Target sequence: MKYTYILVVCFLISSFISEEEKIPWSEDYQLTWADFKSPRSNGSGFVASTSSGIAYSYSSFGDSNGNIEVNVKVTCNFYPNRSWYSKKDASDYILKHEQTHFDISELHARKFRKQIEETKFSDEMNSELETLFYKIDKERVDMQKKFDRESEHSKIPEKELEWENYIAQQLINYERWK

Starting binder sequence: MLREIPVSDELRALAERFGVSSIRAFEDVDSPRRTYVAYLERDDGTRLEIGFRDVDMLEVIRDHLAQ

Predicted starting complex, target first:
Amino acid sequence: MKYTYILVVCFLISSFISEEEKIPWSEDYQLTWADFKSPRSNGSGFVASTSSGIAYSYSSFGDSNGNIEVNVKVTCNFYPNRSWYSKKDASDYILKHEQTHFDISELHARKFRKQIEETKFSDEMNSELETLFYKIDKERVDMQKKFDRESEHSKIPEKELEWENYIAQQLINYERWK
Amino acid sequence: MLREIPVSDELRALAERFGVSSIRAFEDVDSPRRTYVAYLERDDGTRLEIGFRDVDMLEVIRDHLAQ
């Protein structure tokens, strides 16, 4: 009887696993501190941490006549359960810094969409997309790090404003791939 | 290298609503990230390949089948 119940419990537990909460980037939505839901502040000296990134999928449809239709979807997501803040130290100024991290991820989602549009994929499309993704994601991570380094994690207001304006302009330049 | 992974009853039921008679899902074990591919066959013999990264499998399959 124990083994039968163990098997049923494992099946039911697997059936209750839901998709992780995510917020897709949108021109009409700005993050709020309520979106930062991770219980772990870690006492690191940082006021907040944004977790965001790029996800993609593709489909390839072939008919019996050899016609192939390809569709690629790219999303930029913020992950509330991976993102945290210090309630004591949070401010609108710091929230804008975290929003800029999310905007940097969106910029690279647009760059990825542009490179996808400019690429002729072969029957090795899975591998080719992964290669493009790694290149773009490395660039995204590098820019995220540069932003924090130059602003000293929000400690240099002039650099904060410079980066905010730069990313806003870059999103405009990539508006076609929103 | 592709390793076959389970397809849930929920996903099979969703796929059947879109006329899919066969679905097999695989993980790319050589990828350092969550890269997957699914091969689907519709009742009319149409074959589909759906690949994805860092997206939930049920969401992805629904999105691509519903278009």

The target was a DUF922 domain-containing protein from Flavobacteriaceae, possibly a single domain of it, and the binder was a 67-residue minibinder. The site centred on an exposed target strand, Ile54 to Gly62, flanked by a helix carrying Glu130, Phe133 and Tyr134 and a loop carrying Lys22. The binder's fourth strand paired with it through backbone hydrogen bonds, from binder Glu49, Gly51 and Arg53 to target Ser60, Tyr58 and Tyr56, respectively. The binder's second helix lay over target Ser57 and Ser59.

All structures and binding changes came from computation, and none was checked by measurement. Each design was built on and compared with the reference, the best binder up to that point. Swaps always refer to binder residues.

The Glu49→Asn/Phe52→Tyr/Arg53→Ala/Gln67→Lys variant was predicted to bind about as tightly as the starting binder. The strand pairing survived, and binder Tyr52 lay on target Ser57 as Phe had. Binder Asn49 let go of target Tyr58, Ala53 of target Tyr134, and Lys67 of target Asn71. New contacts may have compensated: binder Arg33 packed on target Phe133, and binder Thr35 hydrogen-bonded to target Glu130. The reference was unchanged.

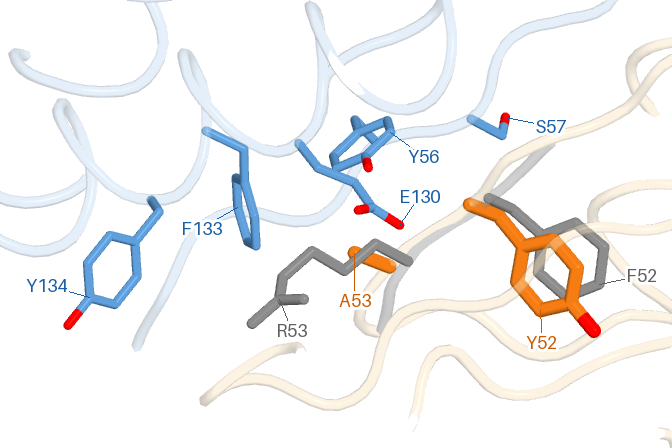
Arg53→Ala and Phe52→Tyr near target Tyr56, Ser57, Phe133 and Tyr134, with old side chains gray, new ones orange and target residues blue. Throughout, dashed lines are the polar contacts of just the one model drawn; the discussion ignores those that don't recur across predictions.

With the reference as baseline, Asp54→Asn raised predicted affinity. This binder loop residue still packed on target Ala55 and now also hydrogen-bonded to the backbone of target Ile54. An amide can donate a hydrogen bond where a carboxylate cannot, which probably explained the gain. Binder Asp63 also formed a salt bridge with target Lys73, while binder His64 stopped packing on that lysine. This design became the reference.

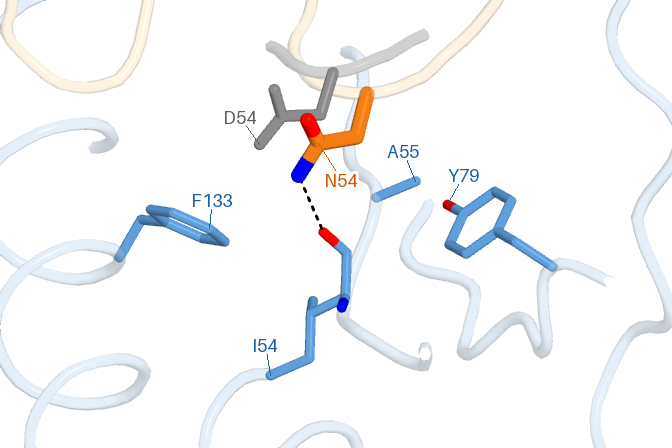
Asp54→Asn beside target Ile54, Ala55, Tyr79 and Phe133.

The binder carrying Arg3→Glu/Glu49→Leu showed a loss of computed affinity and was set aside. Binder position 3 had no lasting target contact in either form. Binder Leu49 kept the backbone bond to target Ser60 but neither hydrogen-bonded to nor packed on target Tyr58. That may have contributed, although the earlier Asn49 design had lost the same contacts without a net cost.

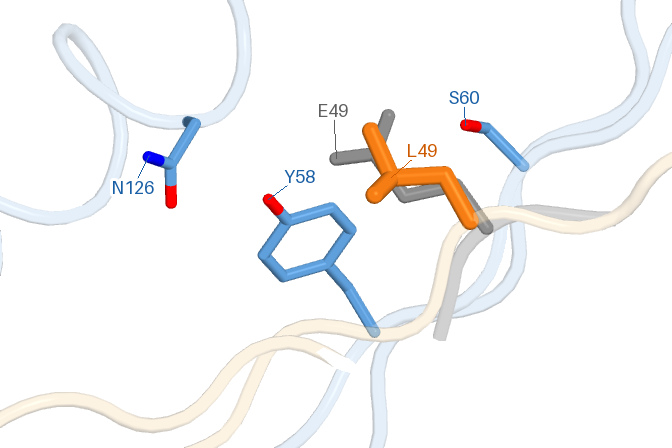
Glu49→Leu near target Tyr58, Ser60 and Asn126.

The modelled complex suggested that Leu48→Asn/Asp56→Arg left binding about the same, so the reference stood. Binder Asn48 packed on target Phe61 as Leu had. In the binder loop, Asp56 had lain against the like-charged target Glu19, and Arg56 removed that pairing without finding a steady partner. Binder Arg47 added a backbone bond to target Gly62, while binder His64 came off target Asn71.

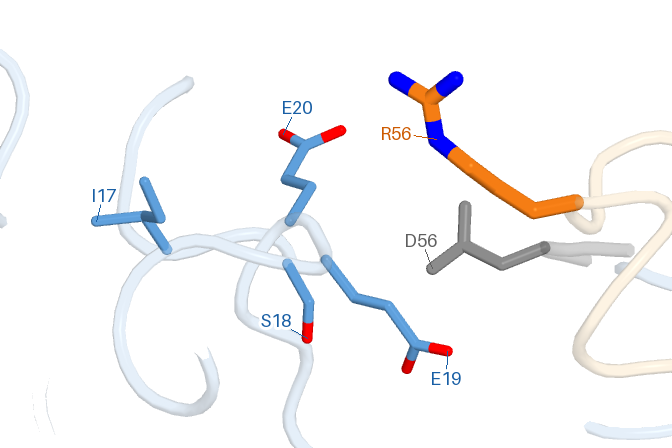
Asp56→Arg near target Ile17, Ser18, Glu19 and Glu20.

For Glu59→Lys, the predicted verdict was weaker binding, and the swap was dropped. Glu59, on the binder's second helix, had formed a salt bridge with target Lys22, whereas Lys59 only grazed target Glu19. The pose shifted, and the bridge from binder Asp63 to target Lys73 also broke. Target Lys22 appeared to favor an acidic partner.

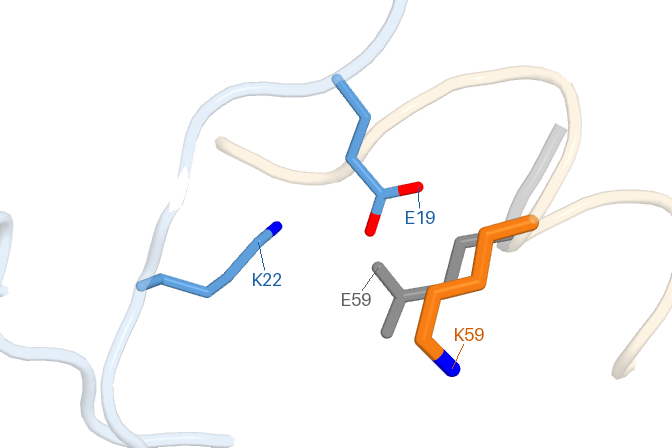
Glu59→Lys with target Glu19 and Lys22.

With Leu48→Ser/Glu49→Arg/Asp56→Asn/Asp63→Leu, the complex was expected to form far less readily, and the reference was kept. The swaps replaced the binder side chains that had met target Phe61, Tyr58, Glu19 and Lys73, removing three negative charges and adding a positive one. No reliable pose emerged, so the damage could not be traced to any one swap.

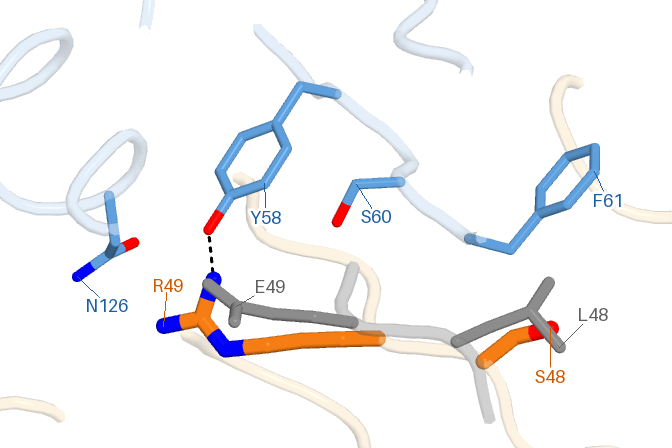
Glu49→Arg and Leu48→Ser near target Tyr58, Ser60, Phe61 and Asn126.

The Leu2→Tyr/Arg17→Glu/Glu49→Gln/Phe52→Leu variant was predicted to bind far more tightly than the reference and replaced it. On the binder's first strand, Leu2 had made no steady contact, but Tyr2 hydrogen-bonded to target Asn126 and Glu130, as suits a long side chain with a hydroxyl tip. Binder Gln49 kept the Glu contacts with target Tyr58 and Ser60, without the charge. Binder Leu52 only brushed target Tyr56 and Ser57, and binder position 17 stayed clear of the interface.

The pose also shifted. Binder Arg53 gained hydrogen bonds to target Tyr56 and Tyr134, while binder Glu59 lost its bridge to target Lys22. The new anchoring to the target helix was a plausible source of the gain, but no swap was tested alone.

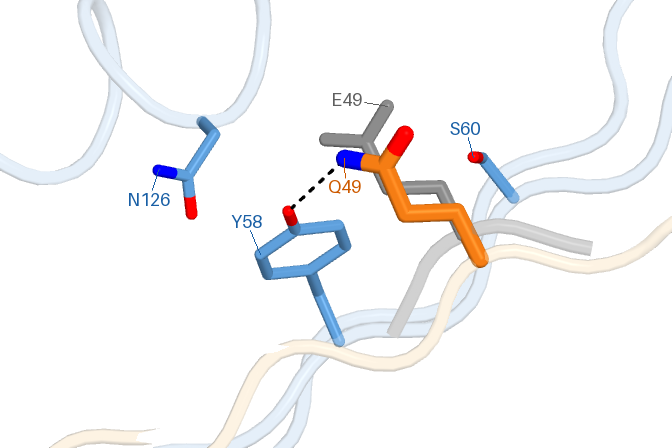
Glu49→Gln beside target Tyr58, Ser60 and Asn126.

Against this new baseline, Ser31→Glu lowered predicted affinity and was not kept. This binder loop position had no steady target contact before or after, so the contacts did not explain the result.

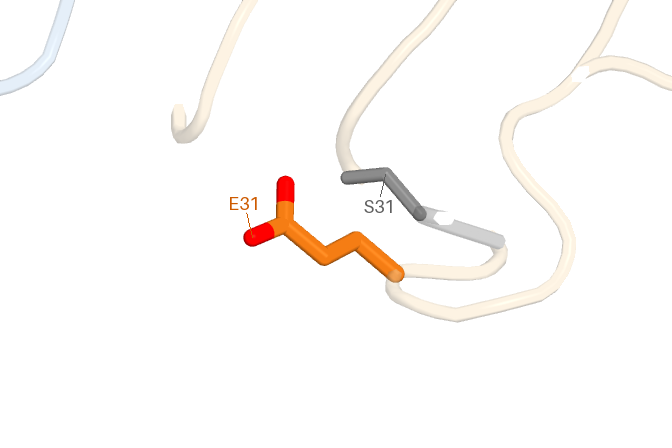
Ser31→Glu, with no target residue near enough to be drawn.

The binder carrying Leu48→His/Ile50→Leu/Arg53→Gln/Val55→Ala showed a large loss of computed affinity and was discarded. Binder Arg53 had formed a salt bridge with target Glu130 and reached target Tyr134. The shorter, neutral Gln did neither, though it held target Tyr56 and Phe133. Binder Ala55 scarcely reached target Ala55 and Tyr56, where Val had packed, while binder His48 and Leu50 rested on target Phe61 and Ser59. The pose moved, and binder Tyr2 lost its bond to target Glu130. A weaker hold on the helix may have mattered, although the earlier Ala53 design had been tolerated before binder Arg53 made these polar contacts.

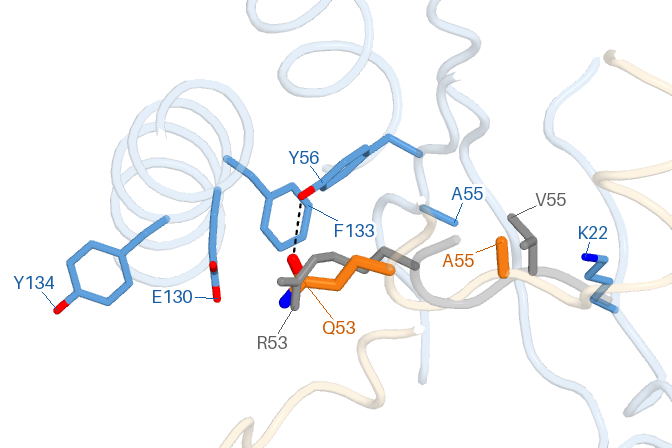
Arg53→Gln and Val55→Ala among target Ala55, Tyr56, Glu130, Phe133 and Tyr134.

Modelling suggested that Leu48→Tyr/Leu52→Ile greatly loosened binding, and the reference stayed. Binder Tyr48 packed on target Phe61, which Leu had only skimmed, and binder Ile52 remained marginal at target Tyr56 and Ser57. Farther away, binder Tyr2 lost its hydrogen bonds to target Asn126 and Glu130. That loss may have outweighed the added packing and a restored bridge from binder Glu59 to target Lys22.

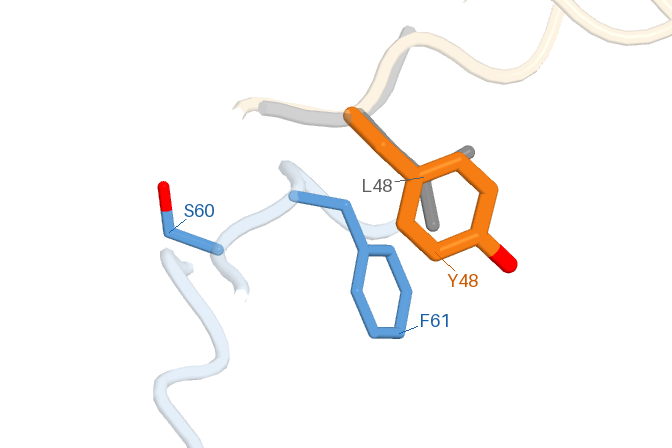
Leu48→Tyr beside target Ser60 and Phe61.

For Gln49→His/His64→Leu, the computed verdict was impaired binding, so neither swap was kept. Binder His49 held the backbone bond to target Ser60 but lost target Tyr58. Binder His64 had hydrogen-bonded to target Ser57 and Ser59, which a leucine side chain cannot do. In a shifted pose, Leu64 packed on target Ile6 and Val9 instead, apparently a poor exchange for polar contacts on the strand.

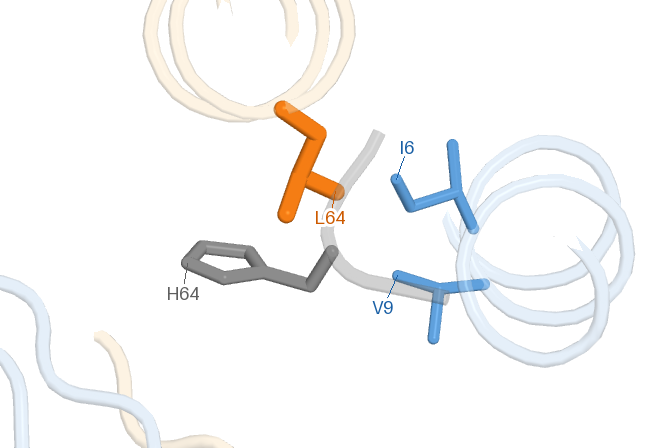
His64→Leu with target Ile6 and Val9, the old binder laid onto the new pose.

With Gly51→Ser, the complex was expected to form far less readily, and no dependable pose was found. Binder Gly51 sat in the middle of the paired strand, backbone-bonded to target Tyr58. The likeliest reading was that even a small side chain had no room there. The reference kept its glycine.

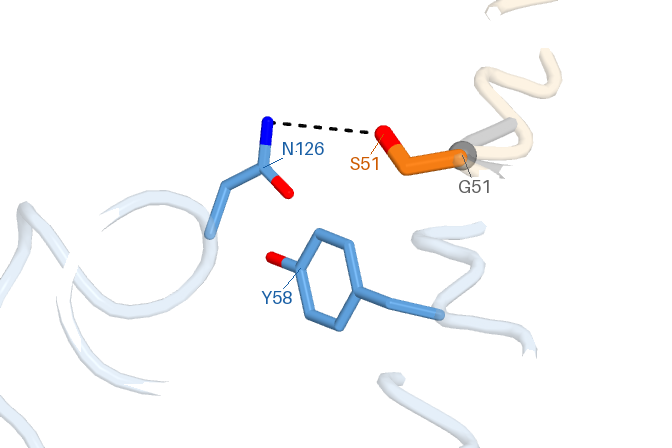
Gly51→Ser near target Tyr58 and Asn126.

The Asp56→His variant was predicted to bind far less tightly than the reference and was set aside. Although close to target Glu19, binder Asp56 by now formed a salt bridge with target Lys22. His56 gave that up to hydrogen-bond to and pack on target Ser15. The earlier Arg56 design may have escaped this cost because binder Glu59 was then the partner of target Lys22.

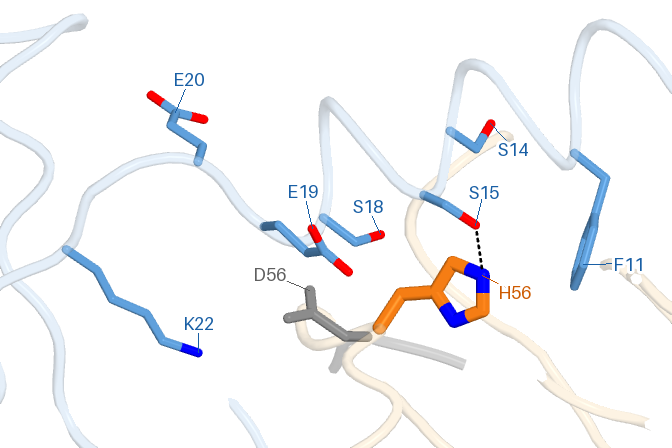
Asp56→His among target Ser15, Ser18, Glu19 and Lys22.

Relative to the reference, Val37→Asp/Gln49→Tyr/Arg53→Trp/His64→Arg sharply lowered predicted affinity and was dropped. The swaps put a charge at binder position 37, near target Tyr58 and Asn126, and larger side chains at three binder positions that hydrogen-bonded to the target. Crowding and lost polar contacts were both plausible, but without a trustworthy pose they could not be separated.

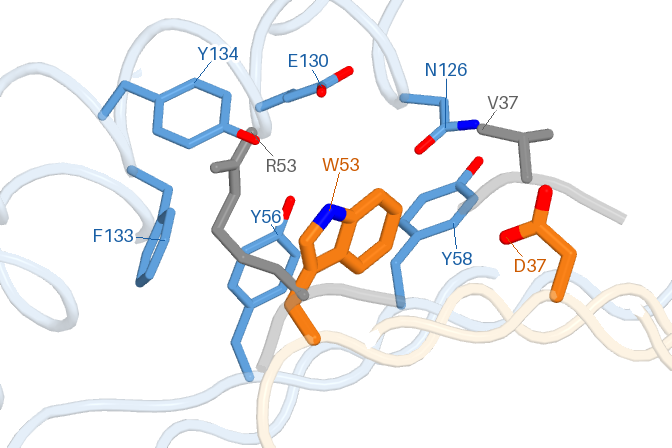
Arg53→Trp and Val37→Asp near target Tyr56, Tyr58, Asn126, Glu130 and Tyr134.

The binder carrying Tyr2→Phe/Gly51→Arg/Val60→Ala/His64→Phe showed a large loss of computed affinity, gave no credible pose and was not kept. Phenylalanine lacks the polar groups with which binder Tyr2 and His64 had bonded to the target helix and strand. Binder Val60 had only grazed target Ser57. Given the Ser51 result, arginine at binder position 51 might have been enough by itself.

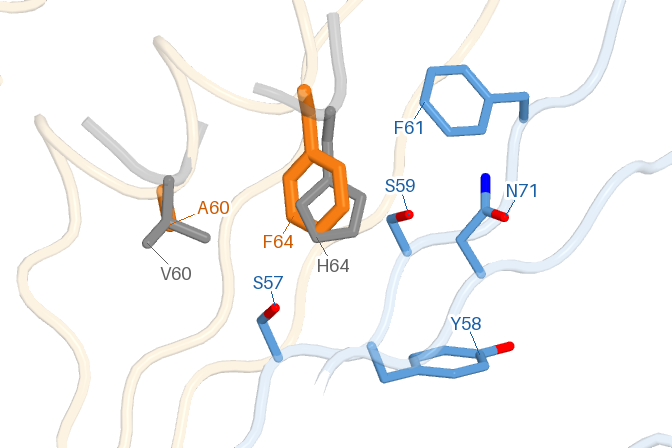
His64→Phe and Val60→Ala near target Ser57, Tyr58, Ser59 and Asn71.

The modelled complex suggested that Val37→Ile/Leu48→Ile tightened binding, and this design became the reference. On the binder's third strand, Ile37 packed on target Asn126, which the shorter Val had hardly reached. Binder Ile48 packed on target Phe61, and binder His64 regained target Asn71. Isoleucine suits strands and seemed to fill small gaps while preserving the bonds of binder Tyr2, though neither swap could be credited alone.

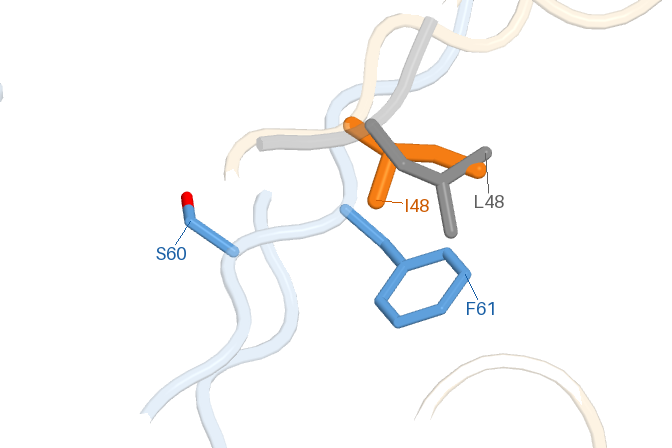
Leu48→Ile beside target Ser60 and Phe61.

That design was the best overall, with a confidently modelled interface and far stronger predicted binding than the start. It carried Leu2→Tyr/Arg17→Glu/Val37→Ile/Leu48→Ile/Glu49→Gln/Phe52→Leu/Asp54→Asn.

Final binder sequence: MYREIPVSDELRALAEEFGVSSIRAFEDVDSPRRTYIAYLERDDGTRIQIGLRNVDMLEVIRDHLAQ

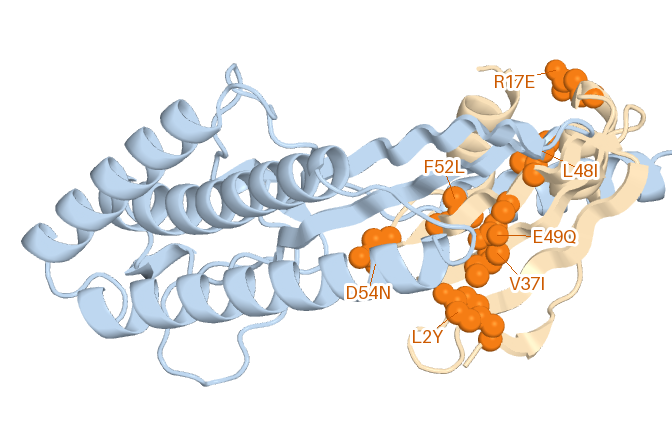
The whole final complex, with the target pale blue, the binder pale orange and side chains that differ from the start as orange spheres.

For this target, the predictions favored a binder strand paired with target Tyr56 to Gly62. Along it, they favored glycine at binder position 51, Gln or Glu at 49 to meet target Tyr58, and an amide at 54 for the backbone of target Ile54. The target helix was best held by long side chains with polar tips: binder Tyr2 to target Asn126 and Glu130, and binder Arg53 to target Glu130 and Tyr134. The best models also had binder His64 bonded to target Ser57 and Ser59, an acid at binder 56 or 59 paired with target Lys22, and modest aliphatic packing from binder Ile37, Ile48 and Val55.

Single swaps argued against serine at binder position 51, glutamate at 31, and replacing whichever acid held target Lys22. With less certainty, since those swaps came in groups, the predictions also disfavored hydrophobic replacements for the binder's hydrogen-bonding residues and aromatic rings at binder position 48.